Researcher: An exposed isoleucine sits midway along the main helix of this site, on restriction endonuclease subunit S from Lactobacillaceae.

The target sequence is MKYKVGEIGKVIGGGTPSTKHEEYYTSSGKGIAWLTPKDLSSYSKMYIDHGSRDLTSEGYNNSSAKLLPKDSVLISSRAPIGYVAIAKNEIATNQGFKSIIPDKSKVYPEYLYYLMLENKLNLEKVASGSTFKEVSGKVMKEFEVEIPSLSKQEKILNQLIPIQRKIELNNQINDNLAA

The starting minibinder is NFEIDEDILRQELGEEDAKDFLKVRDLMNELENGGSSELAEEISRIKFSDDKKFQRKLPRLLFEMAESQ

Modeller: That is I163. Here, residues numbered above 100 are the target's, and the rest the binder's. All structures and outcomes are computed, not measured.

Researcher: Take D to N at position 51, L to D at 58 and R to E at 60. Does affinity rise or fall from the starting baseline?

Modeller: Predicted affinity falls sharply, and the binder cannot be placed reliably. In helix 4, D51 touched I167, L58 lay against L160 and R60 paired with E118. Acids probably suit neither that leucine nor that glutamate.

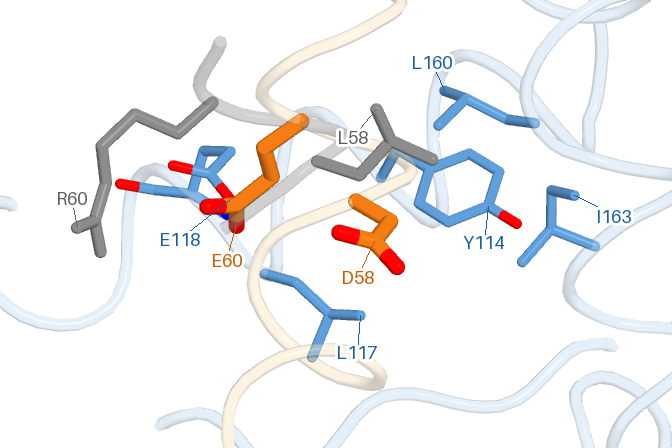
R60E and L58D laid onto the earlier pose near E118 and L160, with old side chains gray, new ones orange and target residues blue. Only one of the repeated predictions is pictured each time, with dashes for its possible hydrogen bonds; some don't hold up in repeat predictions, and the text doesn't count them.

Researcher: Do F to L at position 2 and F to W at 21 make binding less effective?

Modeller: Yes, much less, as modelled. L2, in the opening loop, loses K152. W21, in helix 2, keeps Q159 and I163 and adds a backbone hydrogen bond to Q159. These contacts hardly explain the drop.

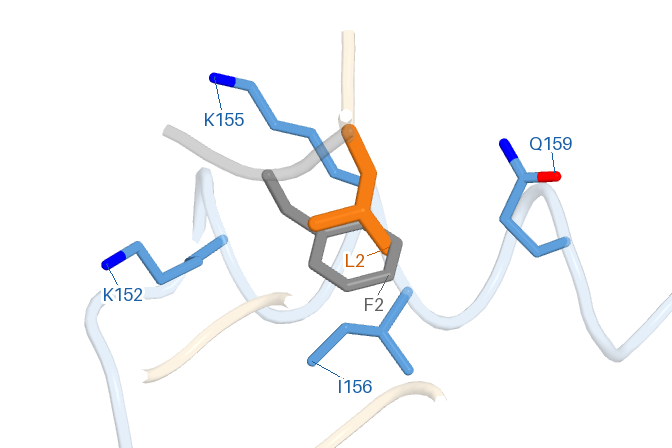
F2L near K152, K155 and I156.

Researcher: Is binding stronger with N to I at position 1, M to L at 28 and N to L at 29?

Modeller: No, it is predicted to be far weaker, with no dependable placement. Both asparagines were peripheral, but M28 spanned P162, R165 and K166, which branched leucine may do poorly.

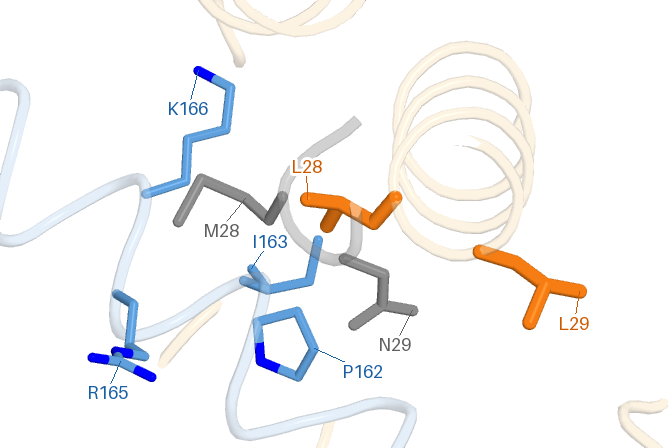
M28L and N29L near P162, R165 and K166.

Researcher: Do F to A at position 2 and F to D at 21 gain or lose affinity?

Modeller: They lose heavily in the prediction, and the pose is uncertain. The rings covered I156 and I163, respectively. Alanine offers little surface, and aspartate would bring charge to a nonpolar spot.

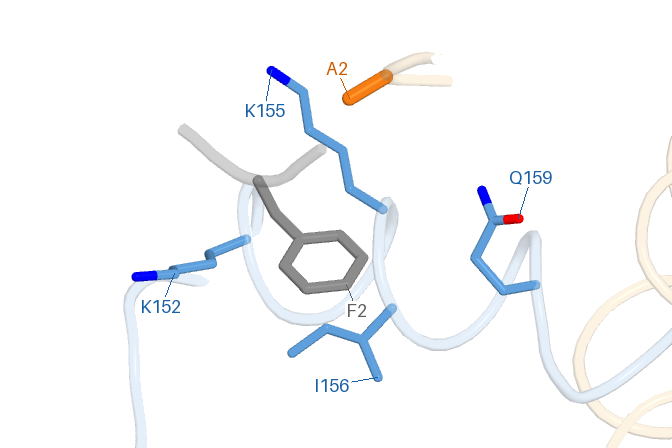
F2A laid onto the earlier pose near K152, K155 and I156.

Researcher: Do F to L at position 2, P to F at 59 and L to F at 62 impair binding?

Modeller: No, predicted binding improves, and this becomes the baseline. In helix 4, P59 touched Y114 and L160; F59 also reaches Y111, L115 and E118, plausibly filling a largely hydrophobic patch. F62 adds I156, while L2 rests against K155 and Q159. No change is tested alone.

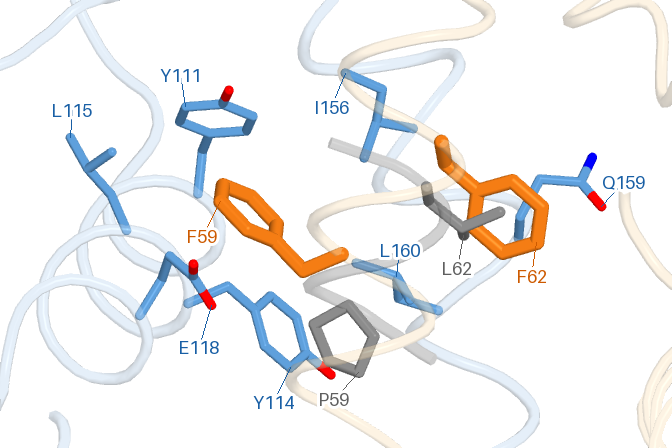
P59F and L62F among Y111, Y114, L115, I156 and L160.

Researcher: Does it bind more strongly with R to F at position 25, I to V at 46 and E to L at 67?

Modeller: No, far more weakly in the model, and in a different pose. Gone are R25's hydrogen bond to Q159, I46's backbone bond to K166 and E67's salt bridge with K152, which may all help position the binder.

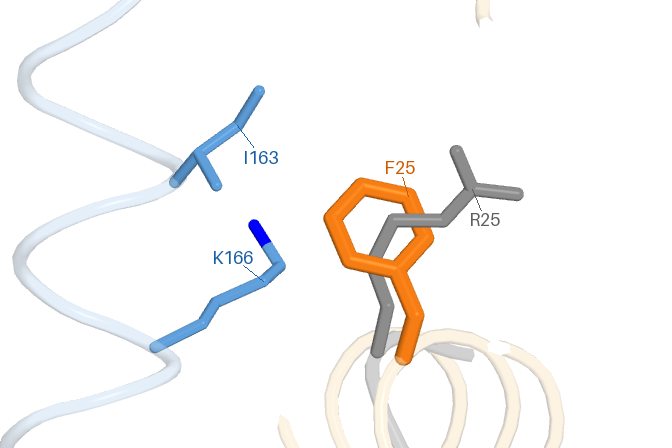
R25F near I163 and K166, with the old binder laid onto the new pose.

Researcher: What happens to affinity with just R to Y at position 25 and I to V at 46?

Modeller: It is predicted to fall steeply. V46 keeps the loop's backbone bond, while Y25, in helix 2, touches Q159 without hydrogen bonding. That suggests arginine matters, though valine may contribute.

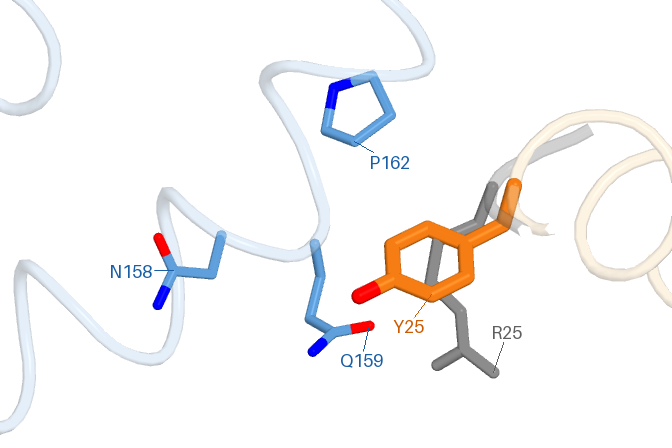
R25Y beside Q159 and P162.

Researcher: Do S to K at position 44 and Q to M at 55 make it less effective?

Modeller: No, more effective by prediction, and both join the baseline. K44, in helix 3, settles against N170, which serine only grazed. M55 gives up a hydrogen bond to Q164 but extends from I167 to Y114, L160 and I163, where a flexible nonpolar chain seems well suited. R56 also gains a salt bridge with E118.

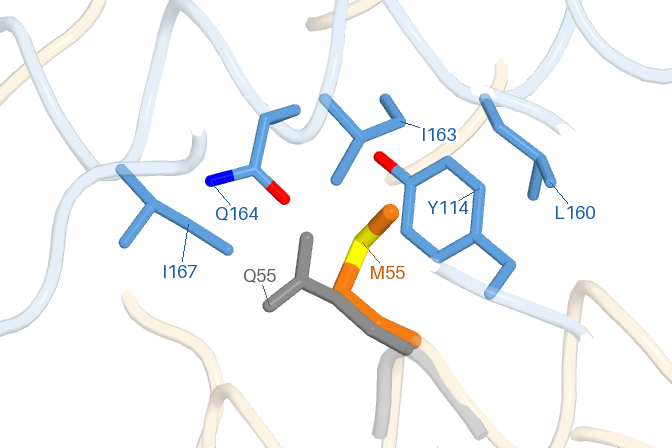
Q55M among Y114, L160, I163, Q164 and I167.

Researcher: Is binding stronger with N to Y at position 1, I to Y at 4 and N to I at 29?

Modeller: No, it appears much weaker in the model. Y1 and I29 contribute little contact. Y4 hydrogen bonds to Q159, which isoleucine merely touched, but V24 loses I163 and K166, and M28 loses R165. Helix 2 may be displaced.

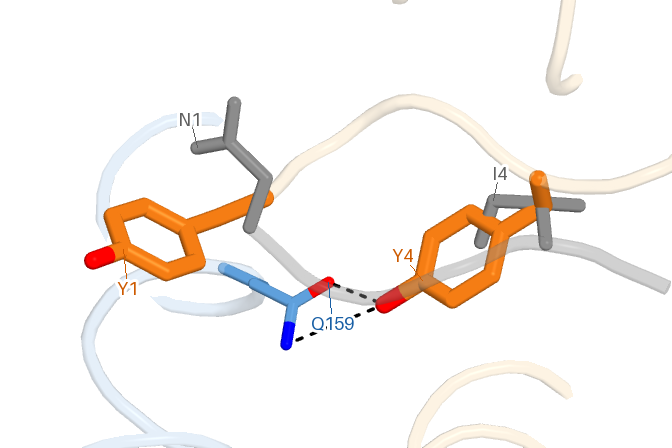
I4Y and N1Y near Q159, with the old binder laid onto the new pose.

Researcher: Do E to Q at position 32, I to D at 43 and F to Y at 54 raise or lower affinity?

Modeller: They lower predicted affinity. E32's salt bridge with R165 becomes a hydrogen bond, and D43 trades nonpolar contact with K166 for a backbone bond. Either could cost something. Y54 stays against I163.

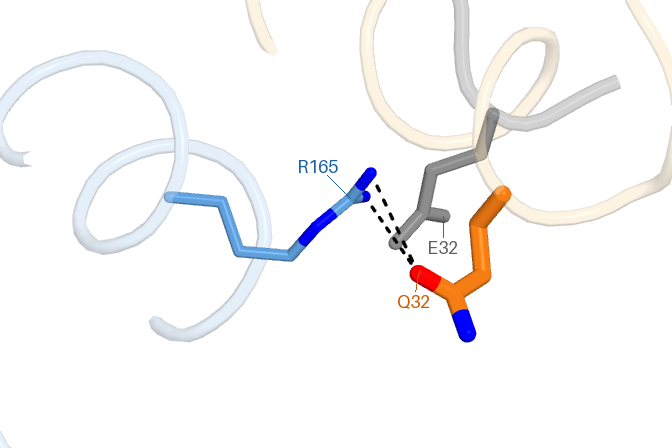
E32Q beside R165.

Researcher: Do N to W at position 29 and R to Q at 60 weaken it?

Modeller: No, it is predicted to be about equally effective, so the baseline stays. W29 makes no lasting contact. Q60 replaces the salt bridge to E118 with a hydrogen bond, perhaps sufficient with R56 nearby.

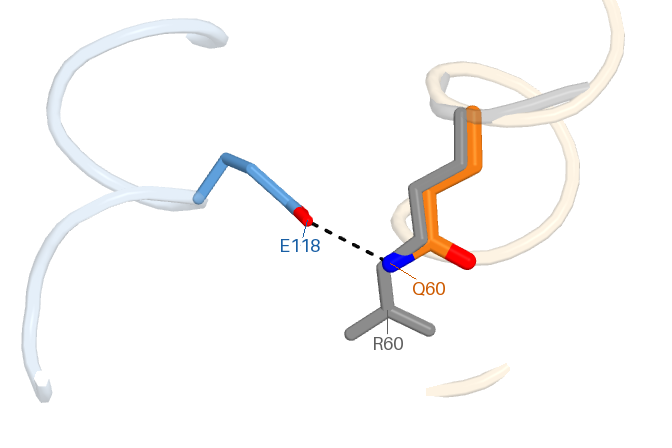
R60Q beside E118.

Researcher: Does it bind more strongly with N to W at position 29 and F to Y at 63?

Modeller: No, computed binding is comparable. W29 again stays clear. Y63 loses E146 but keeps P148 and I156, so this end of helix 4 seems to accept a hydroxyl.

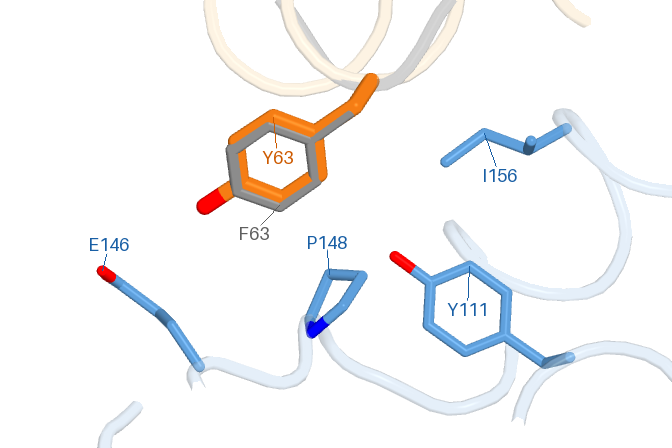
F63Y near E146, P148 and I156.

Researcher: How does affinity fare with F to W at position 21, R to M at 60 and E to T at 67?

Modeller: It drops greatly in the prediction. M60 and T67 forfeit the salt bridges with E118 and K152. W21 still touches I163, but this second poor design containing it hints that it is too bulky.

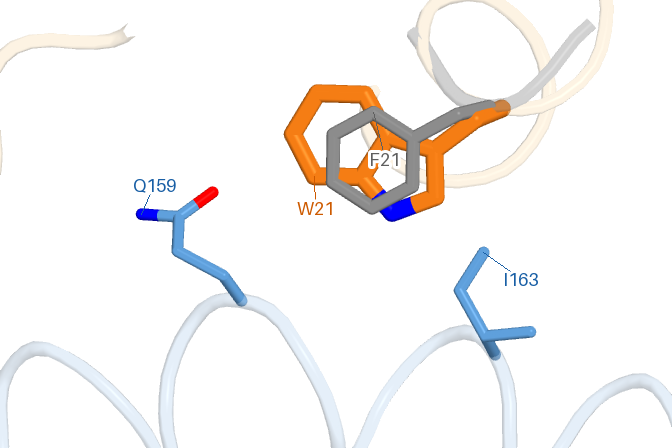
F21W near Q159 and I163.

Researcher: Do G to T at position 34 and F to L at 62 reduce binding?

Modeller: No, modelled binding is about level. T34 sits in a loop off the interface, and L62 meets I156, Q159 and L160 as the ring did. F59 therefore seems the likelier source of the earlier gain.

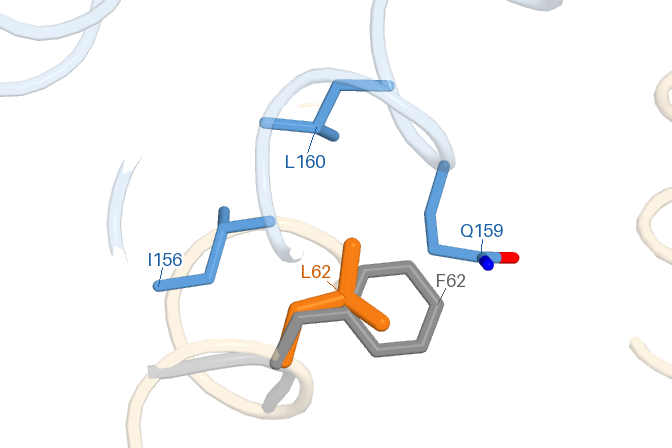
F62L against I156, Q159 and L160.

Researcher: Is binding stronger with N to W at position 1, F to L at 21 and F to W at 54?

Modeller: No, far weaker by prediction, without a trustworthy pose. N1 only brushed K155, but both phenylalanines met I163, so resizing them may spoil the fit.

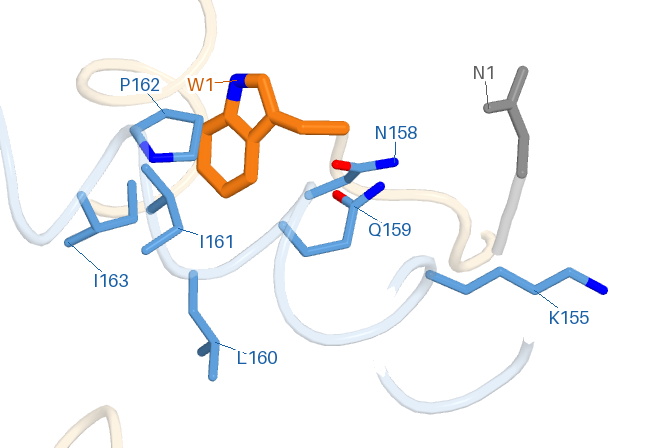
N1W laid onto the earlier pose near K155, N158 and Q159.

Researcher: Do F to Y at position 59 and F to H at 63 gain or lose affinity?

Modeller: Neither, as predicted. Y59 keeps phenylalanine's contacts, and both new rings hydrogen bond to Y111, perhaps offsetting the loss of E146 and I156 at position 63.

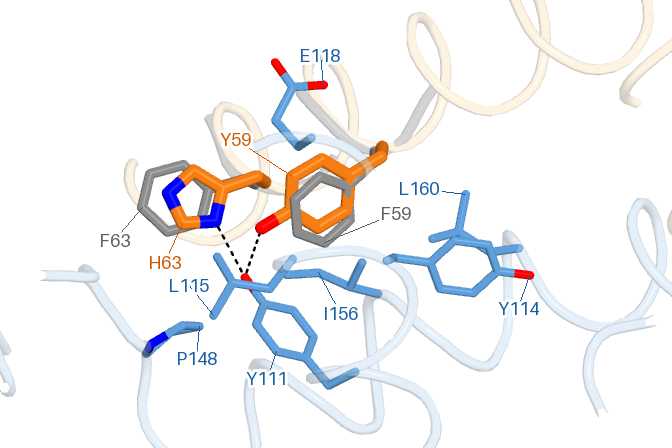
F59Y and F63H near Y111, Y114 and P148.

Researcher: Do E to T at position 41 and F to Y at 48 make it less effective?

Modeller: Yes, far less in the model. Position 41 is off the interface, and Y48, in a loop, keeps I163 and K166. K44 shifts from N170 to I173, but the cause is unclear.

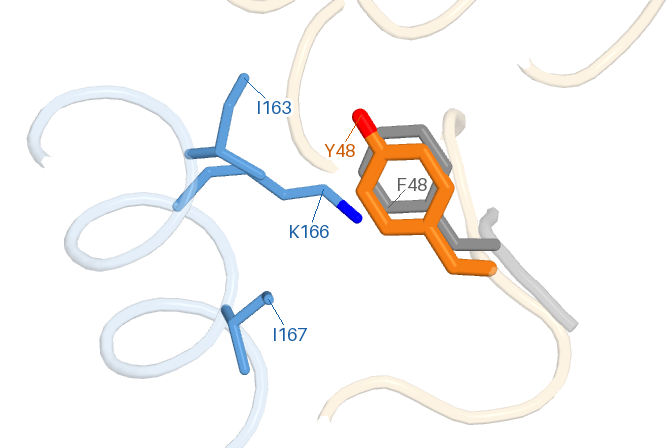
F48Y near I163, K166 and I167.

Researcher: Does it bind more strongly with R to Q at position 25 and A to W at 66?

Modeller: No, predicted binding is much weaker. Q25 still hydrogen bonds to Q159. Where alanine nestled against K152 and I156, W66 spreads to K155 and Q159, while M28 loses R165 and K166. The large ring may shift the binder.

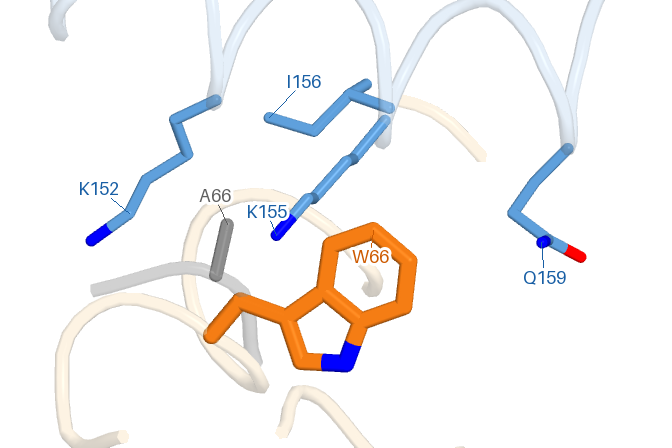
A66W near K152, K155, I156 and Q159.

Researcher: Which design is best overall?

Modeller: The one carrying L2, K44, M55, F59 and F62, predicted to bind better than the start, with a confidently modelled interface.

Its sequence is NLEIDEDILRQELGEEDAKDFLKVRDLMNELENGGSSELAEEIKRIKFSDDKKFMRKLFRLFFEMAESQ

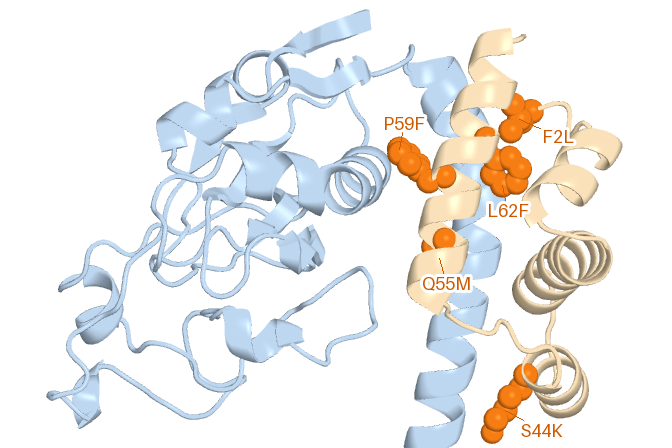
The final complex, with the target pale blue, the binder pale orange and changed side chains as orange spheres.

Researcher: What does this target want from a binder?

Modeller: The predictions favor broad nonpolar coverage: an aromatic ring at 59 against Y111, Y114 and L115, methionine at 55 and leucine at 58 over L160 and I163, and phenylalanines at 21, 48 and 54 around I163. They favor keeping M28 across P162, R165 and K166, R25 at Q159, and E32 and E67 facing R165 and K152. Position 60 accepts arginine or glutamine, 62 leucine or phenylalanine, and 63 several rings.

They argue against acids at 21, 58 and 60, rings at 25, and tryptophan at 21, 54 or 66. Since changes always come in groups, each preference is an inference.